Side chains at the interface of a nanobody and a winged helix protein

Our target is a winged helix DNA-binding domain-containing protein: MTAAAETPEHPVNGLDDIVHQRVRLGILTIAHEARRVEFGYLRAQLQLTAGNLSQHLGVLETAGLVDVEKGYEGKRGRTWVTLTAAGSAALAAEIGRLKQLIARVEQR

Our starting binder is a nanobody: EVQLVESGGGLVQPGGSLRLSCTASGMTSRIKDMGWYRQAPGNQRELAATINNKGITYYADSVKGRFTISRDKNTVYLQMNSLKPEDTAVYYCHLRRRNSGGRIEEYWGQGTQVTVSS

Here is the predicted structure of the unmutated complex.
């Protein structure tokens, strides 16, 4: 039985492929700041086509990190995005991993 | 209305194992996910593990590799191995479902105590 592990993995190896994607990080961080966020707002803030945003929301919803719900505002159909508990935890963990990477670069 | 009943908590020595179970009854259609949260004294309730209606699991970093969540119909299980004193907490079963109006409802169990102590 080995008494010690001597080769720590580089922090980049722990990055979450679902969370660590430019658009999906944007979705998760915006949803973190708001209790509920509307599709059109996300599209405008992230400068995406509706198809591209829908594709990324699909990945996040399938992973259980967001809920996507249809509803109305007056007579207009609206699509709402909320962060799940798993989504909040996954984002926090990824931010922690990114802080580790930043620390390695800044440490001289 | 959904009722959640947990079982399987108890006192165990460090390195030991426990298996929690939680059965949902009542309005159990359209479940989105089930899971386990835990709360140690003086701390906020935190997610430990969740499993959605497609079988996709999520684990907090603090329990990954040691805990395994699984689900059989309306019953969710948490197999907890290699337990540490830091795992001492009240463990709450959690369920999310979509109601007939399309909104998400959340339900909590009463909690079961897990104590890891020598």
């Amino acid at each position: 039985m080995t008494a010690a592990a001597e080769t720590p993995e580089h922090p980049v190896n722990g990055l979450d492929d679902i969370v660590h994607q430019r658009v999906r990080l944007g979705i998760l961080t915006i949803a973190h700041e708001a209790r509920r966020v509307e599709f059109g707002y996300l599209r405008a803030q992230l400068q995406l086509t509706a198809g591209n945003l829908s594709q990324h929301l699909g990945v996040l919803e399938t992973a259980g990190l967001v809920d996507v719900e249809k509803g109305y505002e007056g007579k207009r159909g609206r699509t709402w995005v909320t962060l799940t508990a798993a989504g909040s935890a996954a984002l926090a963990a990824e931010i922690g991993r990114l802080k580790q990477l930043i620390a390695r670069v800044e440490q001289r | 209305e959904v009722q959640l009943v947990e079982s399987g908590g108890g006192l165990v020595q460090p390195g030991g194992s426990l298996r929690l179970s939680c059965t949902a009854s009542g309005m159990t259609s359209r479940i989105k996910d089930m899971g386990w949260y835990r709360q140690a004294p003086g701390n906020q309730r935190e997610l430990a593990a969740t499993i959605n209606n497609k079988g996709i699991t999520y684990y907090a970093d603090s329990v990954k590799g040691r805990f395994t969540i699984s689900r059989d119909k309306n019953t969710v299980y948490l197999q907890m191995n290699s337990l540490k004193p830091e795992d001492t907490a009240v463990y709450y079963c959690h369920l999310r479902r979509r109601n007939s109006g399309g909104r998400i409802e959340e339900y909590w169990g009463q909690g079961t105590q897990v104590t890891v102590s020598s």

Residues are numbered sequentially along each chain, without an antibody numbering scheme. Every structure and every effect on binding here comes from computational prediction, and none from a laboratory measurement.

Let's look at the site. The target's helices offer small side chains: T62 and A63 lie against binder I56, A85 against binder L47, and A86, A89 and A90 against binder Y58. A target strand carries the acidic D67 and E69, which pair with the binder's basic K32, R96 and R98. Binder D61 also forms a salt bridge with target R97. Each candidate makes substitutions in the best binder so far, which we'll call the template.

We begin with I56V and Y58L, both in CDR2. The isoleucine rests on target T62 and A63, while the tyrosine covers the alanines and hydrogen bonds to the backbone of target A90. Carrying these substitutions, the nanobody is probably a weaker binder than the template. It has no reliable bound pose, so we can only suspect that the smaller side chains cover the helices less well.

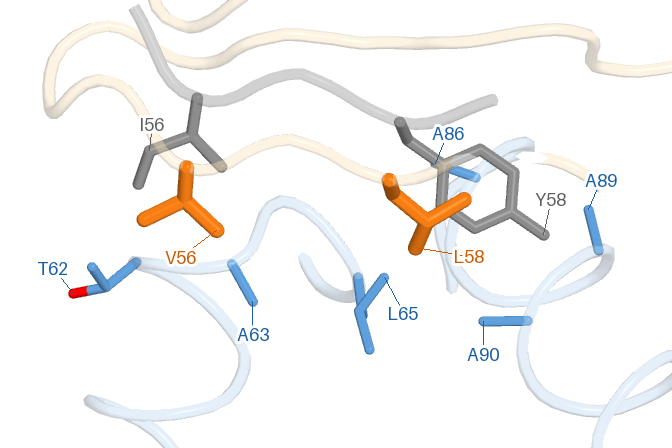
Y58L and I56V near target T62, A63, A86, A89 and A90, with old side chains gray, new ones orange and target residues blue. Dashes in these pictures mark polar contacts in a single prediction; only those that persist from model to model count as bonds in the text.

Next come T50L and Y58W, replacing a threonine that grazes target A86 and the tyrosine on the alanine patch. Binding-wise, this variant is predicted to be impaired. Its placement is uncertain. Enlarging both residues beside target A86 may crowd the surface, but we cannot blame either alone.

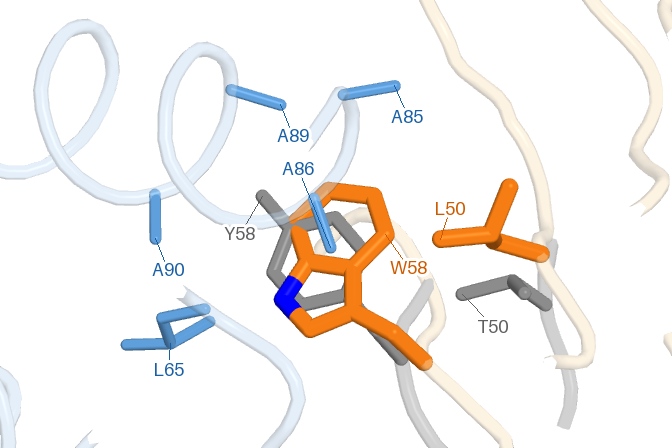
Y58W and T50L beside target A85, A86, A89 and A90.

Now consider T50F, N52F, Y58R and G102L. Apart from the tyrosine, the old residues make only light contact: binder T50 with target A86, N52 with target G64, and G102 with target E69. Following these substitutions, the nanobody is expected to bind far more weakly. No convincing complex emerges. Added bulk could be responsible, as could a charge over the nonpolar alanines.

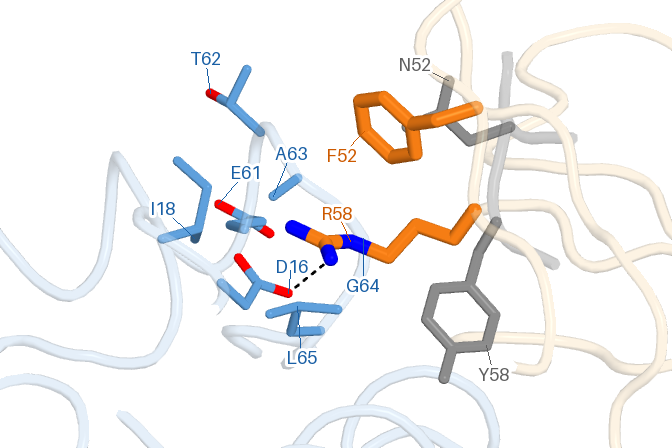
Y58R and N52F with target E61, T62, A63, G64 and L65.

Another candidate combines N52E, Y58M, R96N and R98S. Besides the CDR2 positions we have met, it changes two CDR3 arginines, which pair with target D67 and E69; the first also leans on target T84. After these substitutions, we expect a large loss in affinity relative to the template. There is no dependable pose, plausibly because the ring and these salt bridges go together.

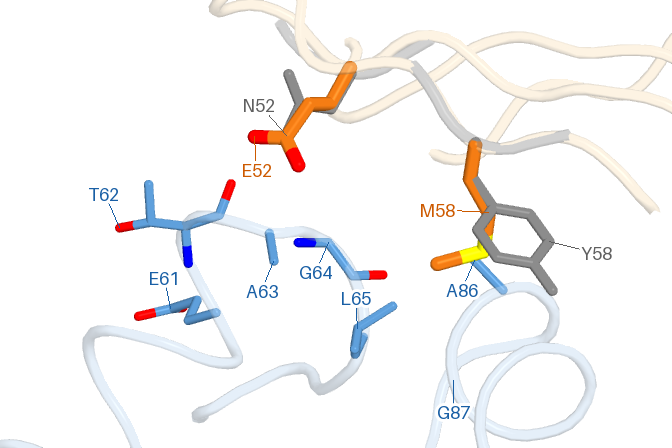
Y58M and N52E, laid onto the template's pose, near target T62, A63, G64 and A86.

What about N52Y and I104L? The asparagine just brushes target G64, and the isoleucine target E69. The predicted call: far worse. The binder cannot be placed with confidence, and those faint contacts don't explain so large a drop. Position 52 may lack room for a ring, which would also fit the candidate containing N52F.

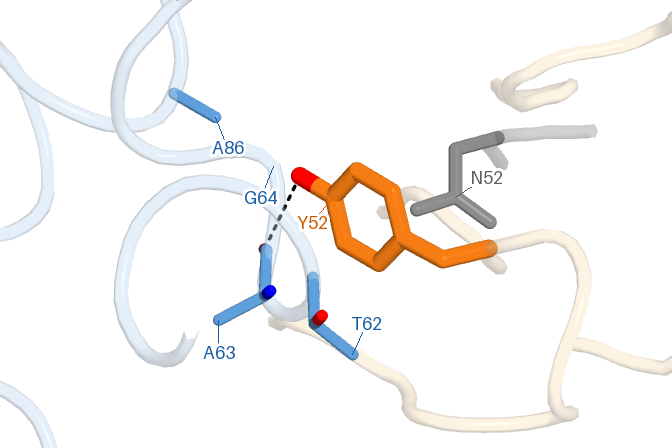
N52Y beside target T62, A63, G64 and A86.

We turn to I56L, R96M and I104V, altering the packing against target T62 and A63, the salt bridge to target D67, and the light touch on target E69. Carrying these, the nanobody probably binds about as well as the template, which we keep. L56 skims target T62, A63 and G64, M96 skims target L83 and A85, and V104 just reaches target T82. Apparently the salt bridge from position 96 is dispensable in this combination.

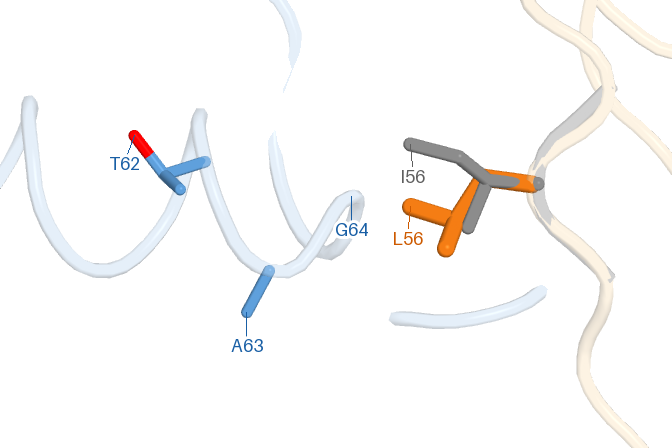
I56L near target T62, A63 and G64, with the old binder laid onto the new pose.

Take Y58D with R96S, replacing the ring on the alanines and the arginine at target D67 and T84. Binding-wise, the variant is computed to be severely impaired. It finds no trustworthy pose. A likely contributor is aspartate, which is costly to bury against methyl groups and covers little surface.

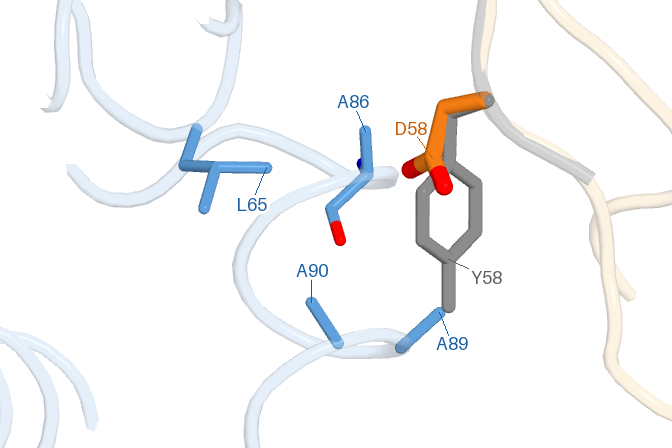
Y58D, laid onto the template's pose, with target L65, A86, A89 and A90.

Then we have T50G, I56E, Y58K and G102D. The first three positions face the target's helices, and the glycine at 102 lies by target E69. Following these substitutions, the nanobody is predicted to bind much more weakly. Its position is unresolved, but charges on a largely nonpolar surface, and an acid near another acid, are plausible liabilities.

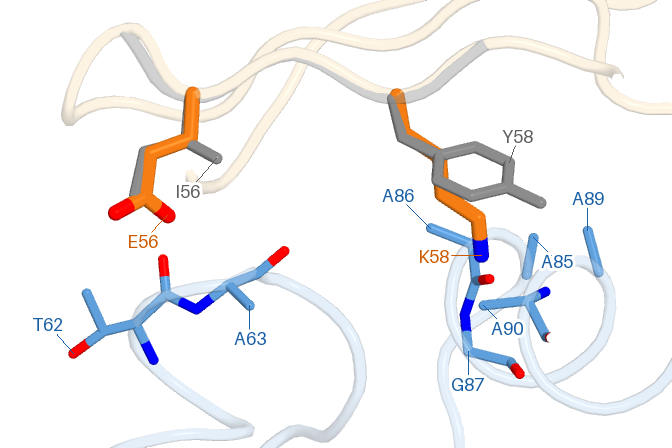
Y58K and I56E, laid onto the template's pose, near target T62, A63, A86, A89 and A90.

Now I56V is paired with R98E. One shortens the side chain on target T62 and A63; the other reverses the charge that pairs with target E69. After these substitutions, the binder shows a predicted gain in affinity, and it becomes the template. V56 only grazes target T62, A63 and G64, E98 has no steady partner, and binder K32 now packs against target D67. That packing may help, but the contacts don't really explain the gain.

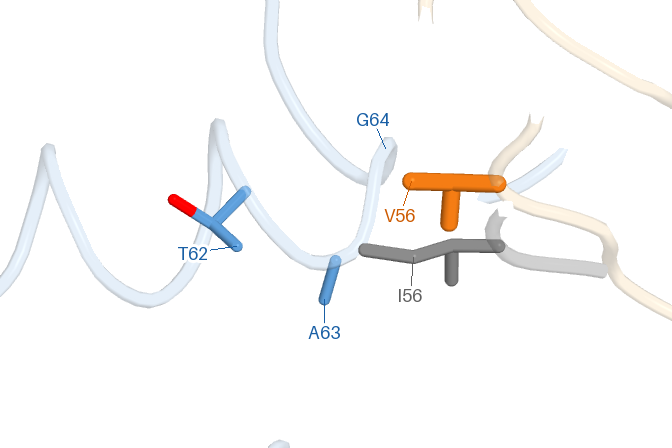
I56V beside target T62, A63 and G64.

On this template we try Y58H and I104M. The tyrosine still covers the alanine patch, and the isoleucine still brushes target E69. The predicted call: worse. H58 holds on to target A86 and A90 but loses A89 and the backbone hydrogen bond. M104 makes no lasting contact, and binder K32 gives up its packing on target D67. Perhaps the smaller, more polar ring covers the alanines too poorly.

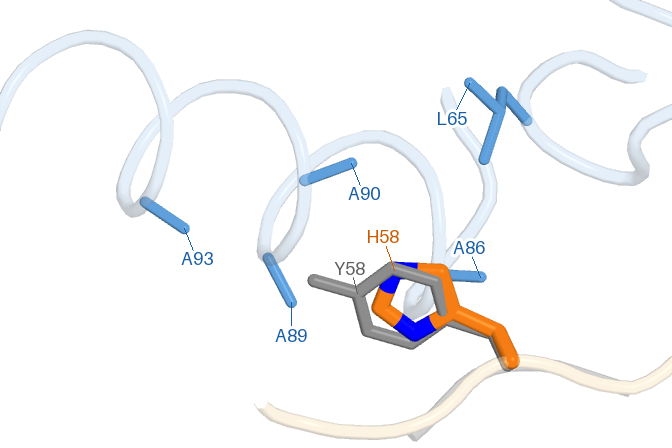
Y58H with target L65, A86, A89, A90 and A93.

Next are K32H and I104N, changing the CDR1 lysine that lies against target D67 and the isoleucine near target E69. Carrying this pair, the nanobody is probably a weaker binder than the template. H32 makes only glancing contact with target D67 and E69, as does N104 with target T82. Histidine is shorter than lysine and mostly neutral, so it presumably suits the acidic strand less well.

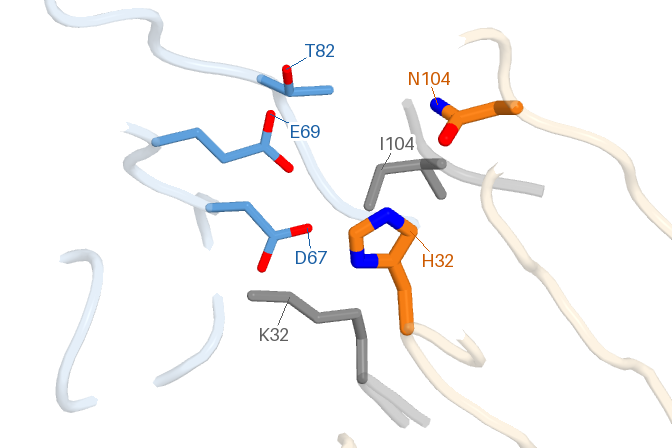
K32H and I104N near target D67, E69 and T82.

Consider K54R, Y58W and I104A. The lysine has no steady partner, the tyrosine has its alanines and backbone hydrogen bond, and the isoleucine lightly meets target E69. Binding-wise, this variant is predicted to be improved, and all three substitutions enter the template. W58 spans target A86, A89 and A90 without the hydrogen bond, R54 just reaches target E61, and A104 has no stable contact. Broad aromatic coverage may matter more than the tyrosine's hydroxyl. Recall, though, that Y58W fared worse alongside T50L, so the accompanying residues seem to matter.

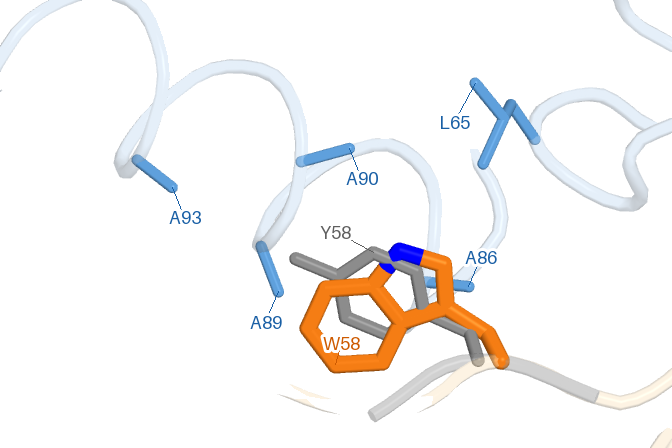
Y58W with target L65, A86, A89, A90 and A93.

From there, R96H and A104I replace the arginine paired with target D67 and restore isoleucine where alanine sits idle. Following these substitutions, the nanobody is expected to bind far more weakly. No reliable pose appears, which suggests that here nothing makes up for the lost salt bridge.

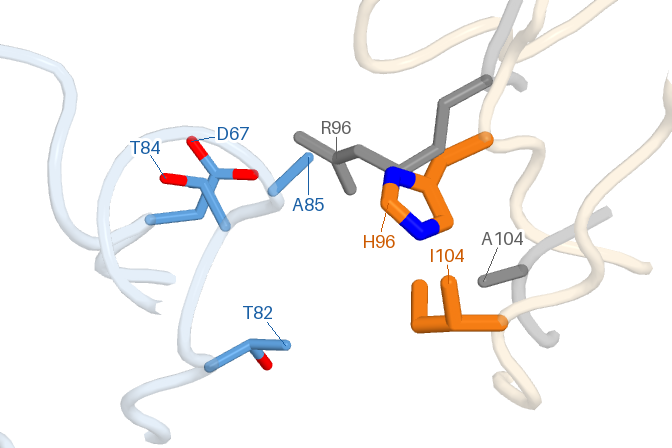
R96H and A104I near target D67, T82, T84 and A85.

Now take K32D, T50P, V56E and E98V. In the template, K32 forms a salt bridge with target E69, E98 sits near that same acid, and T50 and V56 lightly touch the helices. After these substitutions, we expect a large loss in affinity. The binding geometry is uncertain. Aspartate may be repelled by the acidic strand, and proline may distort the binder's backbone.

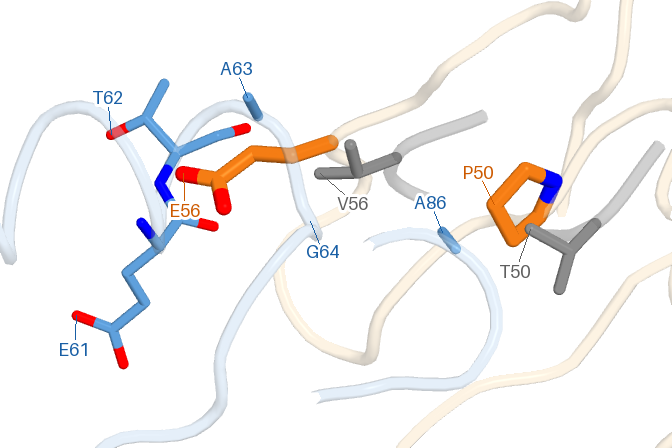
V56E and T50P beside target E61, T62, A63, G64 and A86.

Another candidate brings N52T, N53F, R96H and A104I. Binder N52 grazes target G64, R96 pairs with target D67, and N53 and A104 have no steady contacts. The predicted call: better, and this becomes the template.

The pose shifts. H96 lies against target A85 and hydrogen bonds to its backbone. I104 nestles against target A34 and T82, with a backbone-to-backbone hydrogen bond to A34. T52 brushes target T84, while F53 has no consistent partner. Elsewhere, binder R30 gains a salt bridge to target E69, binder D33 bonds to the backbone of target A85, and binder L47 meets target A86. In exchange, binder W58 leaves target A89, and binder D61 parts from target R97. Since R96H and A104I fared far worse on their own, one or both CDR2 substitutions make the difference, perhaps by favoring the new orientation.

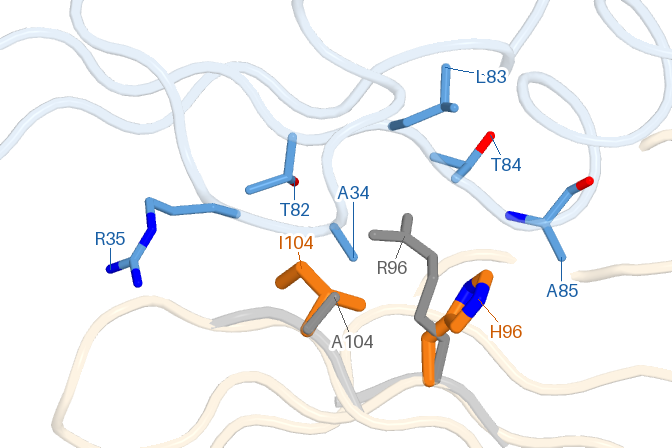
R96H and A104I near target A34, T82, T84 and A85, with the old binder laid onto the new pose.

We then try T50I, R54S, G101D and G102R. In this pose, T50 presses on target A86, and R54 pairs with target D67 and bonds to the backbone of target V68. The glycines use their backbones to hydrogen bond with target R35 and R36. Carrying these substitutions, the nanobody is probably a far weaker binder than the template. It cannot be placed reliably. Serine likely cannot reach the arginine's partners, and the CDR3 loop may need glycine's flexibility.

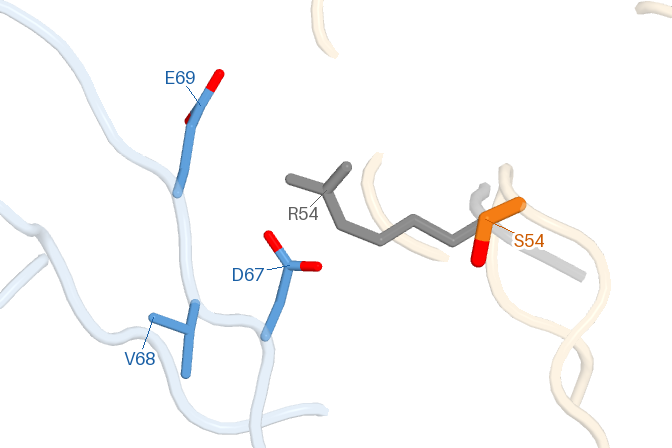
R54S, laid onto the template's pose, with target D67, V68 and E69.

The best design overall therefore carries N52T, N53F, K54R, I56V, Y58W, R96H and R98E. It is predicted to bind far better than the starting nanobody, with a confidently modelled interface.

Here is its sequence: EVQLVESGGGLVQPGGSLRLSCTASGMTSRIKDMGWYRQAPGNQRELAATITFRGVTWYADSVKGRFTISRDKNTVYLQMNSLKPEDTAVYYCHLHRENSGGRIEEYWGQGTQVTVSS

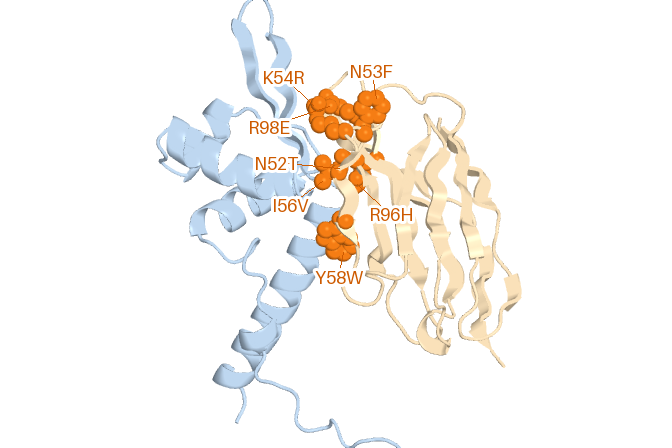
The whole final complex, with the target pale blue, the binder pale orange and side chains that differ from the start as orange spheres.

So what does this target want? Over its alanine-rich helix, the predictions favor uncharged packing: binder L47, a compact T50, and a large aromatic ring at 58. Opposite target D67 and E69, they favor long basic side chains at binder 30, 32 and 54. The backbone of target A85 takes hydrogen bonds from binder D33 and H96, although that histidine is favored only in company with the changes at 52 and 53. Along the target loop from A34 to R36, the preferred design uses glycines at 101 and 102, isoleucine at 104, and a glutamate at 98 that pairs with target R36 despite lying near target E69.

Because the substitutions come in groups, the cautions are tentative. The predictions disfavor candidates with smaller or charged residues at binder 58, rings at 52, glutamate at 56, or replacements for K32, T50 or those CDR3 glycines.